# Reshaping a minibinder against a Weeksellaceae lysozyme

The binder covers a largely helical face of a lysozyme from Weeksellaceae, where exposed leucines and isoleucines lie among charged and polar side chains, bordered by a loop bearing aromatic residues. The binder has 90 residues, with two helices joined by a long loop. Structures and outcomes here are all computed predictions, and none has been measured.

Target sequence: MDKNLCKKAVDFVCDLEGFKEYAYKDSGGVWTVGYGQTYFSGGKKVMQYDKIGKTESILFVQKKVEKIYYNIVKRINRTLPENQYVALISFVYNVGETAFNRSTLLKFINMNREKIEIISEFKNWVYVKGVFVQGLLNRRLKESSLYFQEKIGELF

Starting binder: MKKPKLTEEEIEKIELKFLQQFLINMAKLDIEAKKEEKSDDDDDEPTPPDEGNGGNSPDRRELNKKAYEKFKKQYKKLRQFLKENKKPAQ

Predicted complex (target, then binder):
């Protein structure tokens, strides 16, 4: 993975996730810490009363961003601009690789569908257990805005 | 007063603003539809604990399909307008 792309993706993900030193339950009831992680390096699940420092959490984000990037590249049948990779990495970081791999969003990207069809698929990912979550809509807006900005390389 | 043609940058900003407003409007319609929906009890699937980072969401794109098709029509009209008013290259 290109180092500049990795830095941009890590920065974007960290900005959207925000940092929490102490474990909390997310909207899905899952113990979460740091920059939105549910497990530590080495695979131990986050539990109540766990904590993490910023440096360790950033390293976790970096490794996960790299893993997500290679999974996206493997499934995308065309070359995307850098801003679109960063947007999709953030999306997959939030919703998970299995959900992305099954998504109509991925299908439409590979079909090079129109922008209105693609942004409509971003909209479908604003629920937790069937309940609308404003924070997810805000995130989808930021991700789709990045995805559709053609001259974003200097604004990162 | 002469009507100015649009630069490529101006066209991109106008299109992005439409797409952002579309996302907001569709989410608003989905919220209103959810309030009136018969409760879908027993469809409470657990979020996979190790797939997403606390934000996994079900796919709900079939809600408001009629409104979606209406907005696609408006988008097509917007794109035609932008094409007709684009500044010549250079």
């Amino acid at each position: 993975m290109d180092k500049n792309l990795c830095k941009k993706a890590v920065d974007f993900v960290c900005d959207l996730e925000g940092f929490k030193e102490y474990a909390y339950k997310d909207s899905g009831g899952v113990w979460t810490v740091g920059y939105g992680q549910t497990y530590f390096s080495g695979g131990k699940k986050v539990m109540q009363y766990d904590k993490i420092g910023k440096t360790e959490s950033i390293l976790f984000v970096q490794k996960k961003v790299e893993k997500i990037y290679y999974n996206i590249v493997k499934r995308i049948n065309r070359t995307l601009p850098e801003n679109q990779y960063v947007a999709l990495i953030s999306f997959v970081y939030n919703v998970g690789e299995t959900a992305f791999n099954r998504s109509t969003l991925l299908k439409f990207i590979n079909m090079n569908r129109e922008k209105i069809e693609i942004i409509s698929e971003f909209k479908n990912w604003v629920y937790v257990k069937g309940v609308f979550v404003q924070g997810l809509l805000n995130r989808r807006l930021k991700e789709s805005s990045l995805y559709f900005q053609e001259k974003i390389g200097e604004l990162f | 007063m002469k009507k100015p043609k649009l630069t490529e940058e101006e066209i991109e900003k106008i299109e992005l603003k439409f797409l952002q407003q579309f996302l907001i409007n569709m989410a608003k319609l989905d919220i209103e539809a959810k309030k009136e929906e018969k409760s879908d009890d027993d469809d409470d699937e657990p979020t996979p604990p190790d797939e997403g980072n606390g934000g996994n969401s079900p796919d709900r794109r079939e809600l408001n399909k009629k409104a979606y098709e209406k907005f696609k029509k408006q988008y097509k009209k917007l794109r035609q307008f932008l094409k007709e008013n684009k500044k010549p290259a250079q």

At the start, binder helix 1 runs along target I116, I119, K123, L137 and L141, while helix 2 rests beside target I116, E117 and S120. Each design is made from, and compared with, the baseline, meaning the best design so far.

## 1. N53→Y, D59→L and R60→I

The calculation strongly disfavors these three mutations in the binder's loop. In the baseline, N53 touches target G36 and shares a backbone hydrogen bond with target N94, while D59 and R60 only graze target N124. The variant has no reliable placement on the target. Hydrophobic side chains may suit this polar loop poorly, but no single mutation can be blamed.

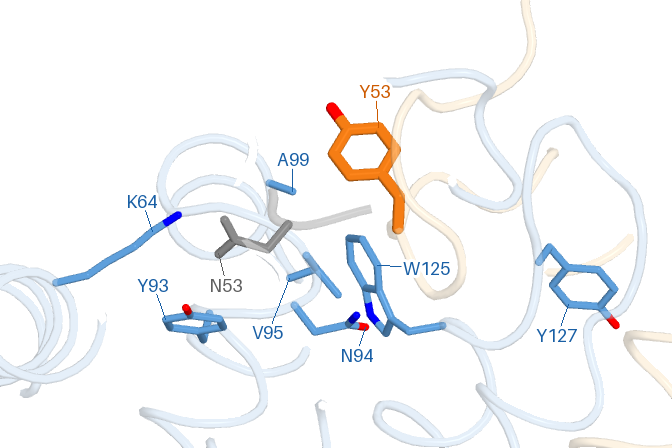
N53→Y overlaid on the earlier pose near target Y93, N94 and V95, with the old side chain gray, the new one orange and target residues blue. These views use one predicted model apiece and draw its polar contacts as dashes; some don't hold up in repeat predictions, and the text doesn't count them.

## 2. Q20→R

This helix 1 mutation is expected to hurt binding badly. Binder Q20 lies against target L141 and hydrogen-bonds to target S145; with arginine, the model finds no convincing complex. A longer, charged side chain probably fits poorly beside that leucine.

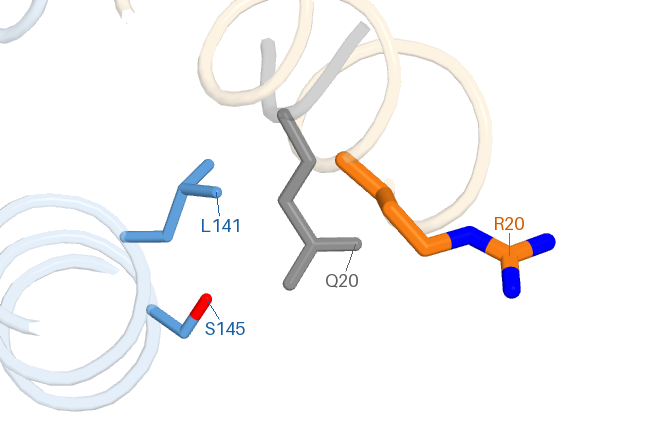
Q20→R overlaid on the earlier pose, beside target L141 and S145.

## 3. Y68→K

Lysine at this helix 2 position is heavily disfavored by the calculation. The binder's tyrosine rests against target S120, and without it the binding mode becomes uncertain. A flexible, charged chain presumably cannot replace the broad surface of the ring.

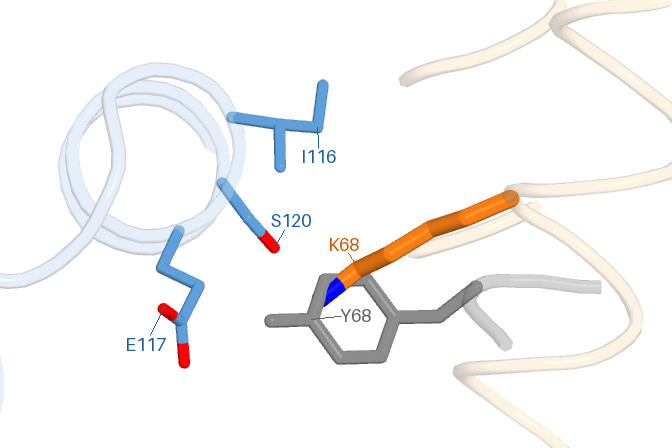
Y68→K with target I116, E117 and S120.

## 4. F22→Y

Adding a hydroxyl to this helix 1 ring is expected to hurt. Like the phenylalanine, binder Y22 contacts target I116, I119 and S120, and it adds a hydrogen bond to S120. However, the binder shifts, and its K72 loses contact with target I116. The new bond may not repay the cost of fitting a polar group into a mostly nonpolar spot.

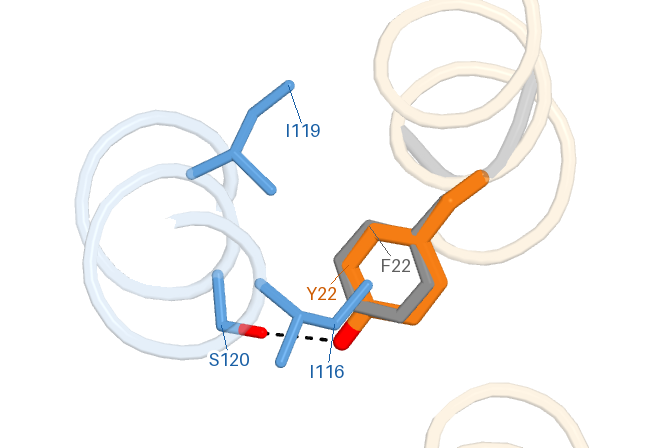
F22→Y with target I116, I119 and S120.

## 5. L19→M, D59→E and Y75→W

Together, these mutations are strongly disfavored by the calculation. Binder L19 in helix 1 nestles among target K115, I116, I119 and F148, Y75 in helix 2 meets target I116, and loop residue D59 skims target N124. No dependable pose emerges for the variant. Each swap keeps its chemical class, so shape may be the problem, though the effects cannot be separated.

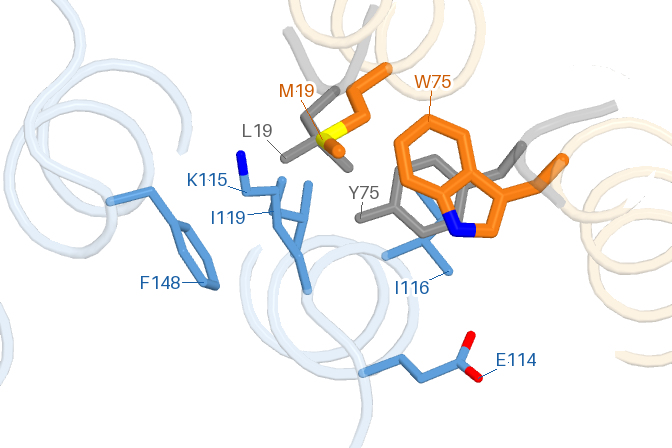
L19→M and Y75→W with target K115, I116, I119 and F148.

## 6. D50→G

This loop mutation is expected to help, and the design becomes the baseline. Neither aspartate nor glycine keeps a steady contact with the target, but binder K34 now lies against target Y127. Removing a charge from an acidic stretch, or adding flexibility, might let the loop settle differently. The contacts do not establish the cause.

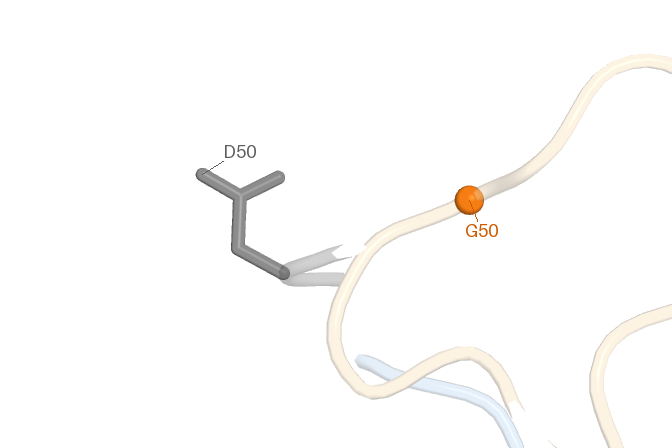
D50→G with the old binder overlaid on the new pose and no target residue near enough to draw.

## 7. F22→L, T47→D and E51→W

The calculation disfavors this combination by a wide margin. In the baseline, binder F22 covers target I116, I119 and S120. In the loop, T47 brushes target K129, and E51 brushes target V95, G96 and E97. The variant cannot be positioned reliably. Losing the aromatic ring is a plausible cause, but either loop mutation could contribute.

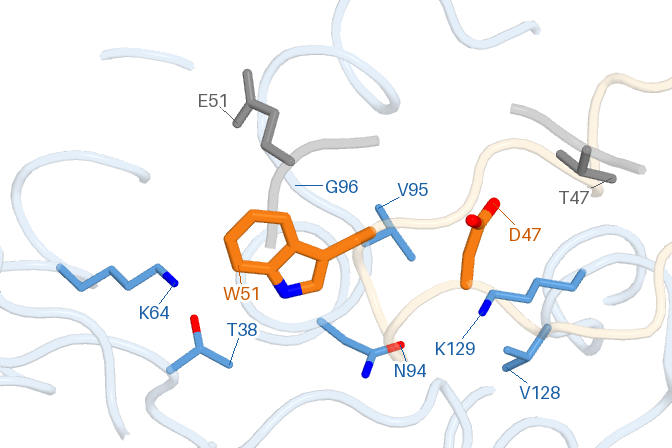
E51→W and T47→D overlaid on the earlier pose, near target N94, V95, G96, V128 and K129.

## 8. K72→L

Leucine at this helix 2 position is expected to hurt. Binder K72 contacts target I116 and forms a salt bridge with target E117, whereas leucine only just reaches I116. As the binder moves, its D30 gains a hydrogen bond to target Y127 and its K34 loses contact with that ring. Lysine seems to do two jobs, offering a carbon chain to the isoleucine and a charge to the glutamate.

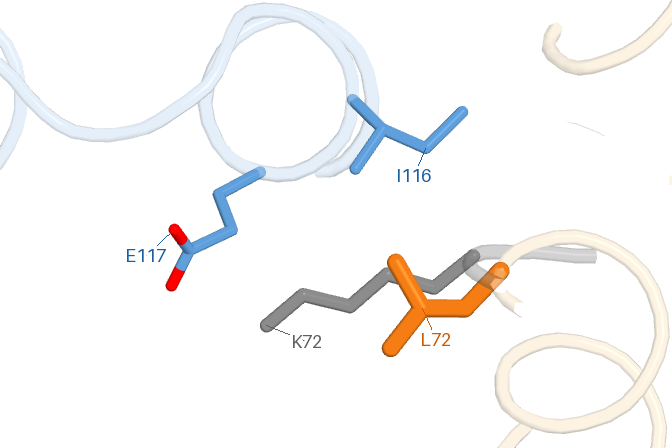
K72→L with target I116 and E117.

## 9. E12→Y, L19→E and L23→W

These helix 1 mutations are expected to hurt severely. Binder E12 sits close to the like charge of target E150, L19 occupies the patch around target I119 and F148, and L23 lies against target I119, K123 and L141. The model gives no trustworthy arrangement for the variant. Burying a charge at 19 or crowding position 23 could outweigh any relief of repulsion at 12.

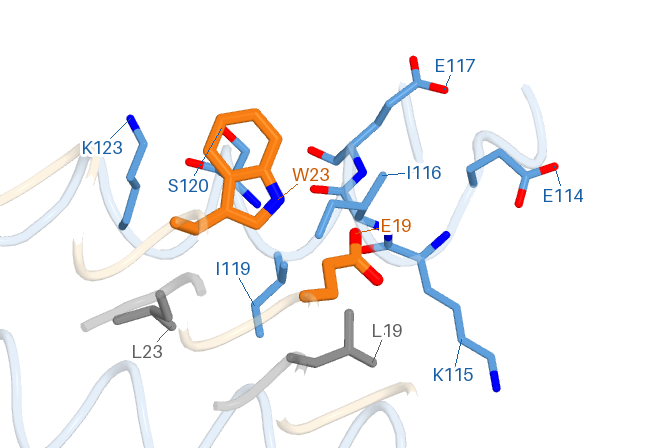
L23→W and L19→E overlaid on the earlier pose, with target K115, I116, I119, S120 and K123.

## 10. L16→F

The calculation strongly disfavors this larger residue in helix 1. Both leucine and phenylalanine touch target S145, although the pose changes. The ring may push the helix out of position, but the contacts do not explain so large a loss.

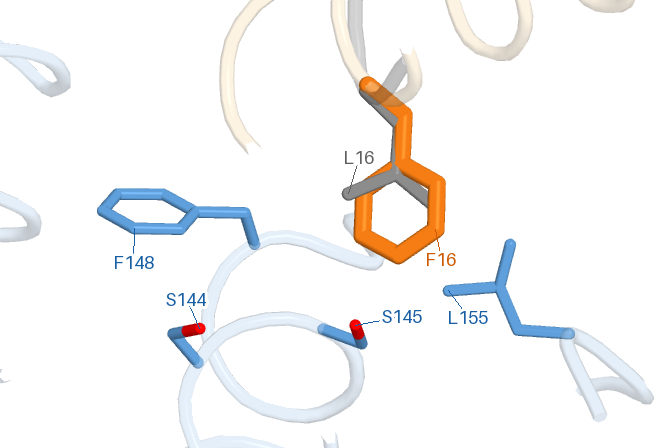
L16→F with target S144, S145, F148 and L155.

## 11. Y75→L

This helix 2 mutation is expected to hurt a great deal. Binder Y75 leans on target I116, and the leucine variant has no well-defined pose. Hydrophobic character alone is apparently insufficient, so tyrosine's reach and shape may matter. Tryptophan also appeared here in a disfavored design, though with other mutations.

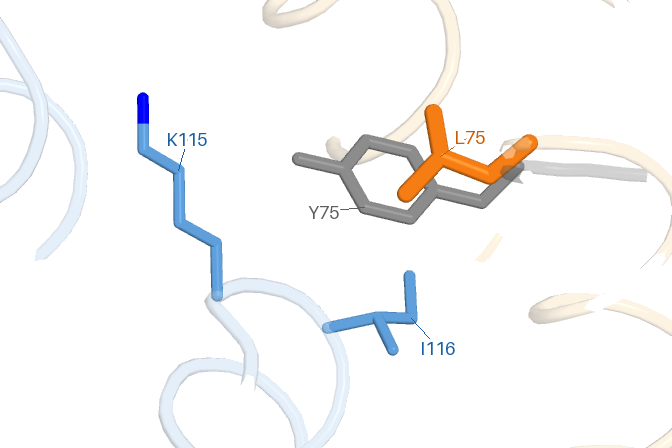
Y75→L overlaid on the earlier pose, beside target K115 and I116.

## 12. N56→E

The calculation is essentially indifferent to this loop mutation, so the baseline stays. Binder N56 hardly reaches target Y127. In a shifted pose, E56 makes a backbone hydrogen bond with Y127, touches target V128 and hydrogen-bonds to the backbone of target K129 and G130. Binder R60 also meets Y127. The cost of ordering a flexible loop and stripping away water may cancel these gains.

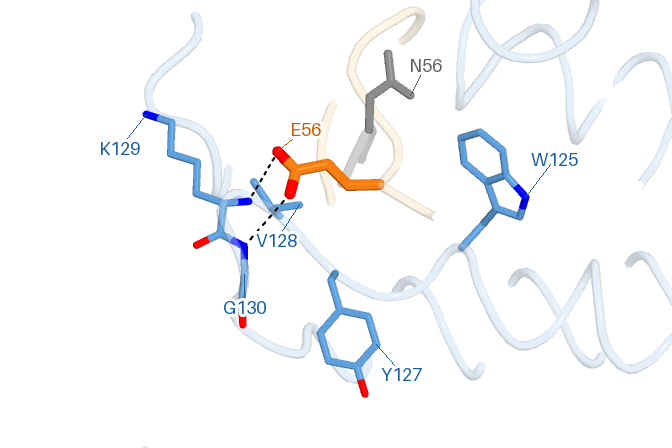
N56→E with the old binder overlaid on the new pose, beside target Y127, V128, K129 and G130.

## 13. F22→W, L23→A and E62→D

This set is heavily disfavored by the calculation. Binder F22 and L23 jointly cover the target from I116 and I119 across to L141, while loop residue E62 has no lasting contact. The variant's placement is unresolved. Enlarging one central side chain while shrinking its neighbor probably spoils the fit, though neither is tested alone.

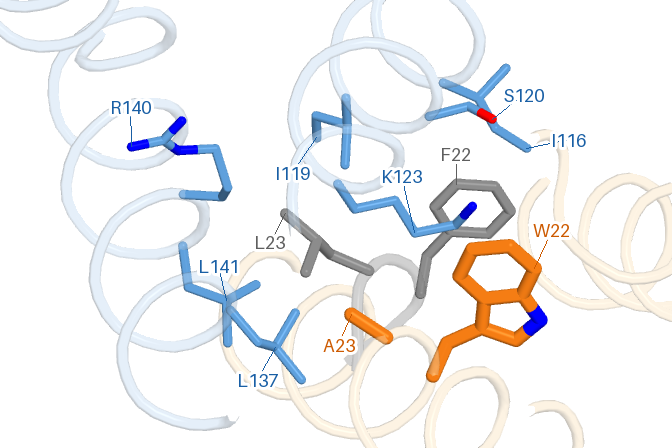
L23→A and F22→W with target I116, I119, K123, L137 and L141.

## 14. A27→V

Valine at this helix 1 position is favored by the calculation and joins D50→G in the baseline. Binder A27 contacts only target L137, whereas V27 also reaches target K123, V126 and F132. The pose adjusts: binder L23 gains target F122, Q20 loses its hydrogen bond to target S145, and M26 leaves target K123. The extra methyl groups appear to fill a hydrophobic hollow that alanine leaves partly empty.

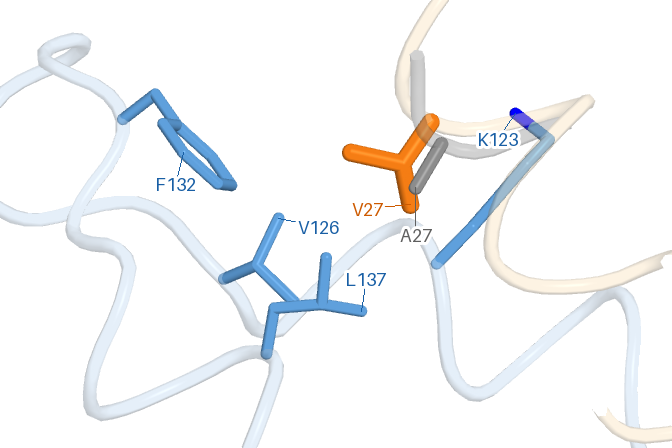
A27→V with target K123, V126, F132 and L137.

## 15. E12→N, Q20→L and G54→P

As a group, these mutations are expected to help, and all are kept. In helix 1, binder N12 still touches target E150, now without a like charge, but no longer touches target K151. L20 gives up glutamine's hydrogen bonds to target S144 and the L141 backbone, and fits against L141, S144 and S145. In the loop, P54 meets target V95 and L136, where glycine had no steady partner.

The binder shifts too. Its E9 reaches target I152, M26 returns to target K123, and S57 hydrogen-bonds to the backbone of target N124. Meanwhile binder L16, L23 and K34 lose target S145, L137 and Y127, respectively. Less repulsion, better nonpolar contact and a stiffer loop are all plausible reasons, but none is isolated.

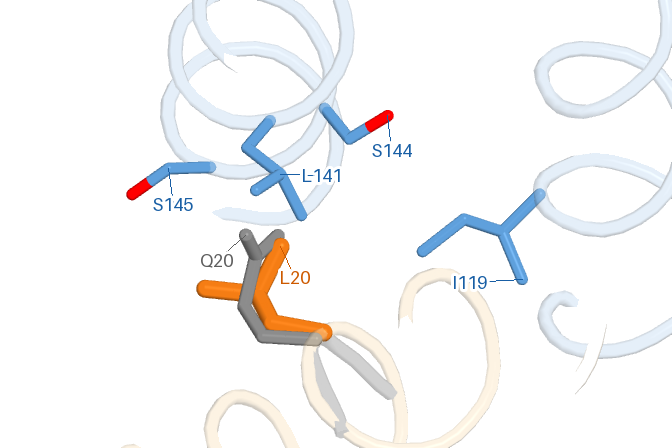
Q20→L with target I119, L141, S144 and S145.

## The resulting binder

The best design overall carries E12→N, Q20→L, A27→V, D50→G and G54→P. The calculation favors it far above the starting binder and is confident in its interface.

Final binder: MKKPKLTEEEINKIELKFLLQFLINMVKLDIEAKKEEKSDDDDDEPTPPGEGNPGNSPDRRELNKKAYEKFKKQYKKLRQFLKENKKPAQ

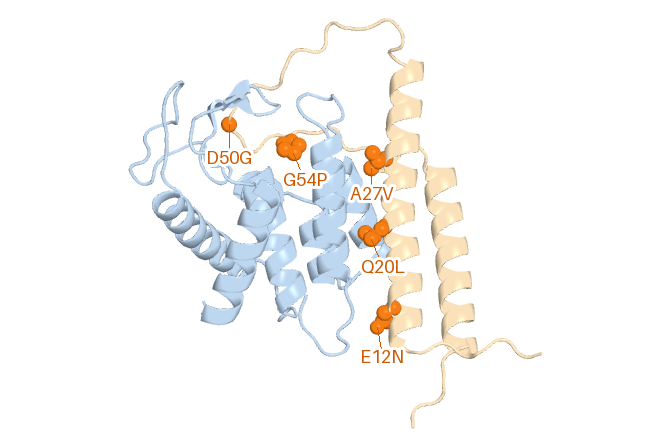
The whole final complex, with the target pale blue, the binder pale orange and side chains that differ from the start as orange spheres.

## What this target wants

The predictions favor a closely fitted hydrophobic stripe on binder helix 1. L19, F22 and L23 cover the area around target I116, I119 and L141, and a small branched residue at 27 fills the space by target V126, F132 and L137. In helix 2, they favor tyrosines at 68 and 75, against target S120 and I116.

Around this core, complementary charges are favored, most clearly binder K72 with target E117. The final model also pairs binder E15, D30, R61 and R79 with target K115, K123, E121 and E114, respectively, though these are untested. Glycine is favored at binder position 50. A neutral residue at 12, leucine at 20 and proline at 54 are supported only as a set.

The predictions argue against positive charge at binder positions 20 and 68, a bulkier ring at 16, a hydroxyl on F22, and leucine at 72 or 75. Extra hydrogen bonds alone bring no predicted gain at 22 or 56, so nonpolar fit appears to be the better guide on this surface.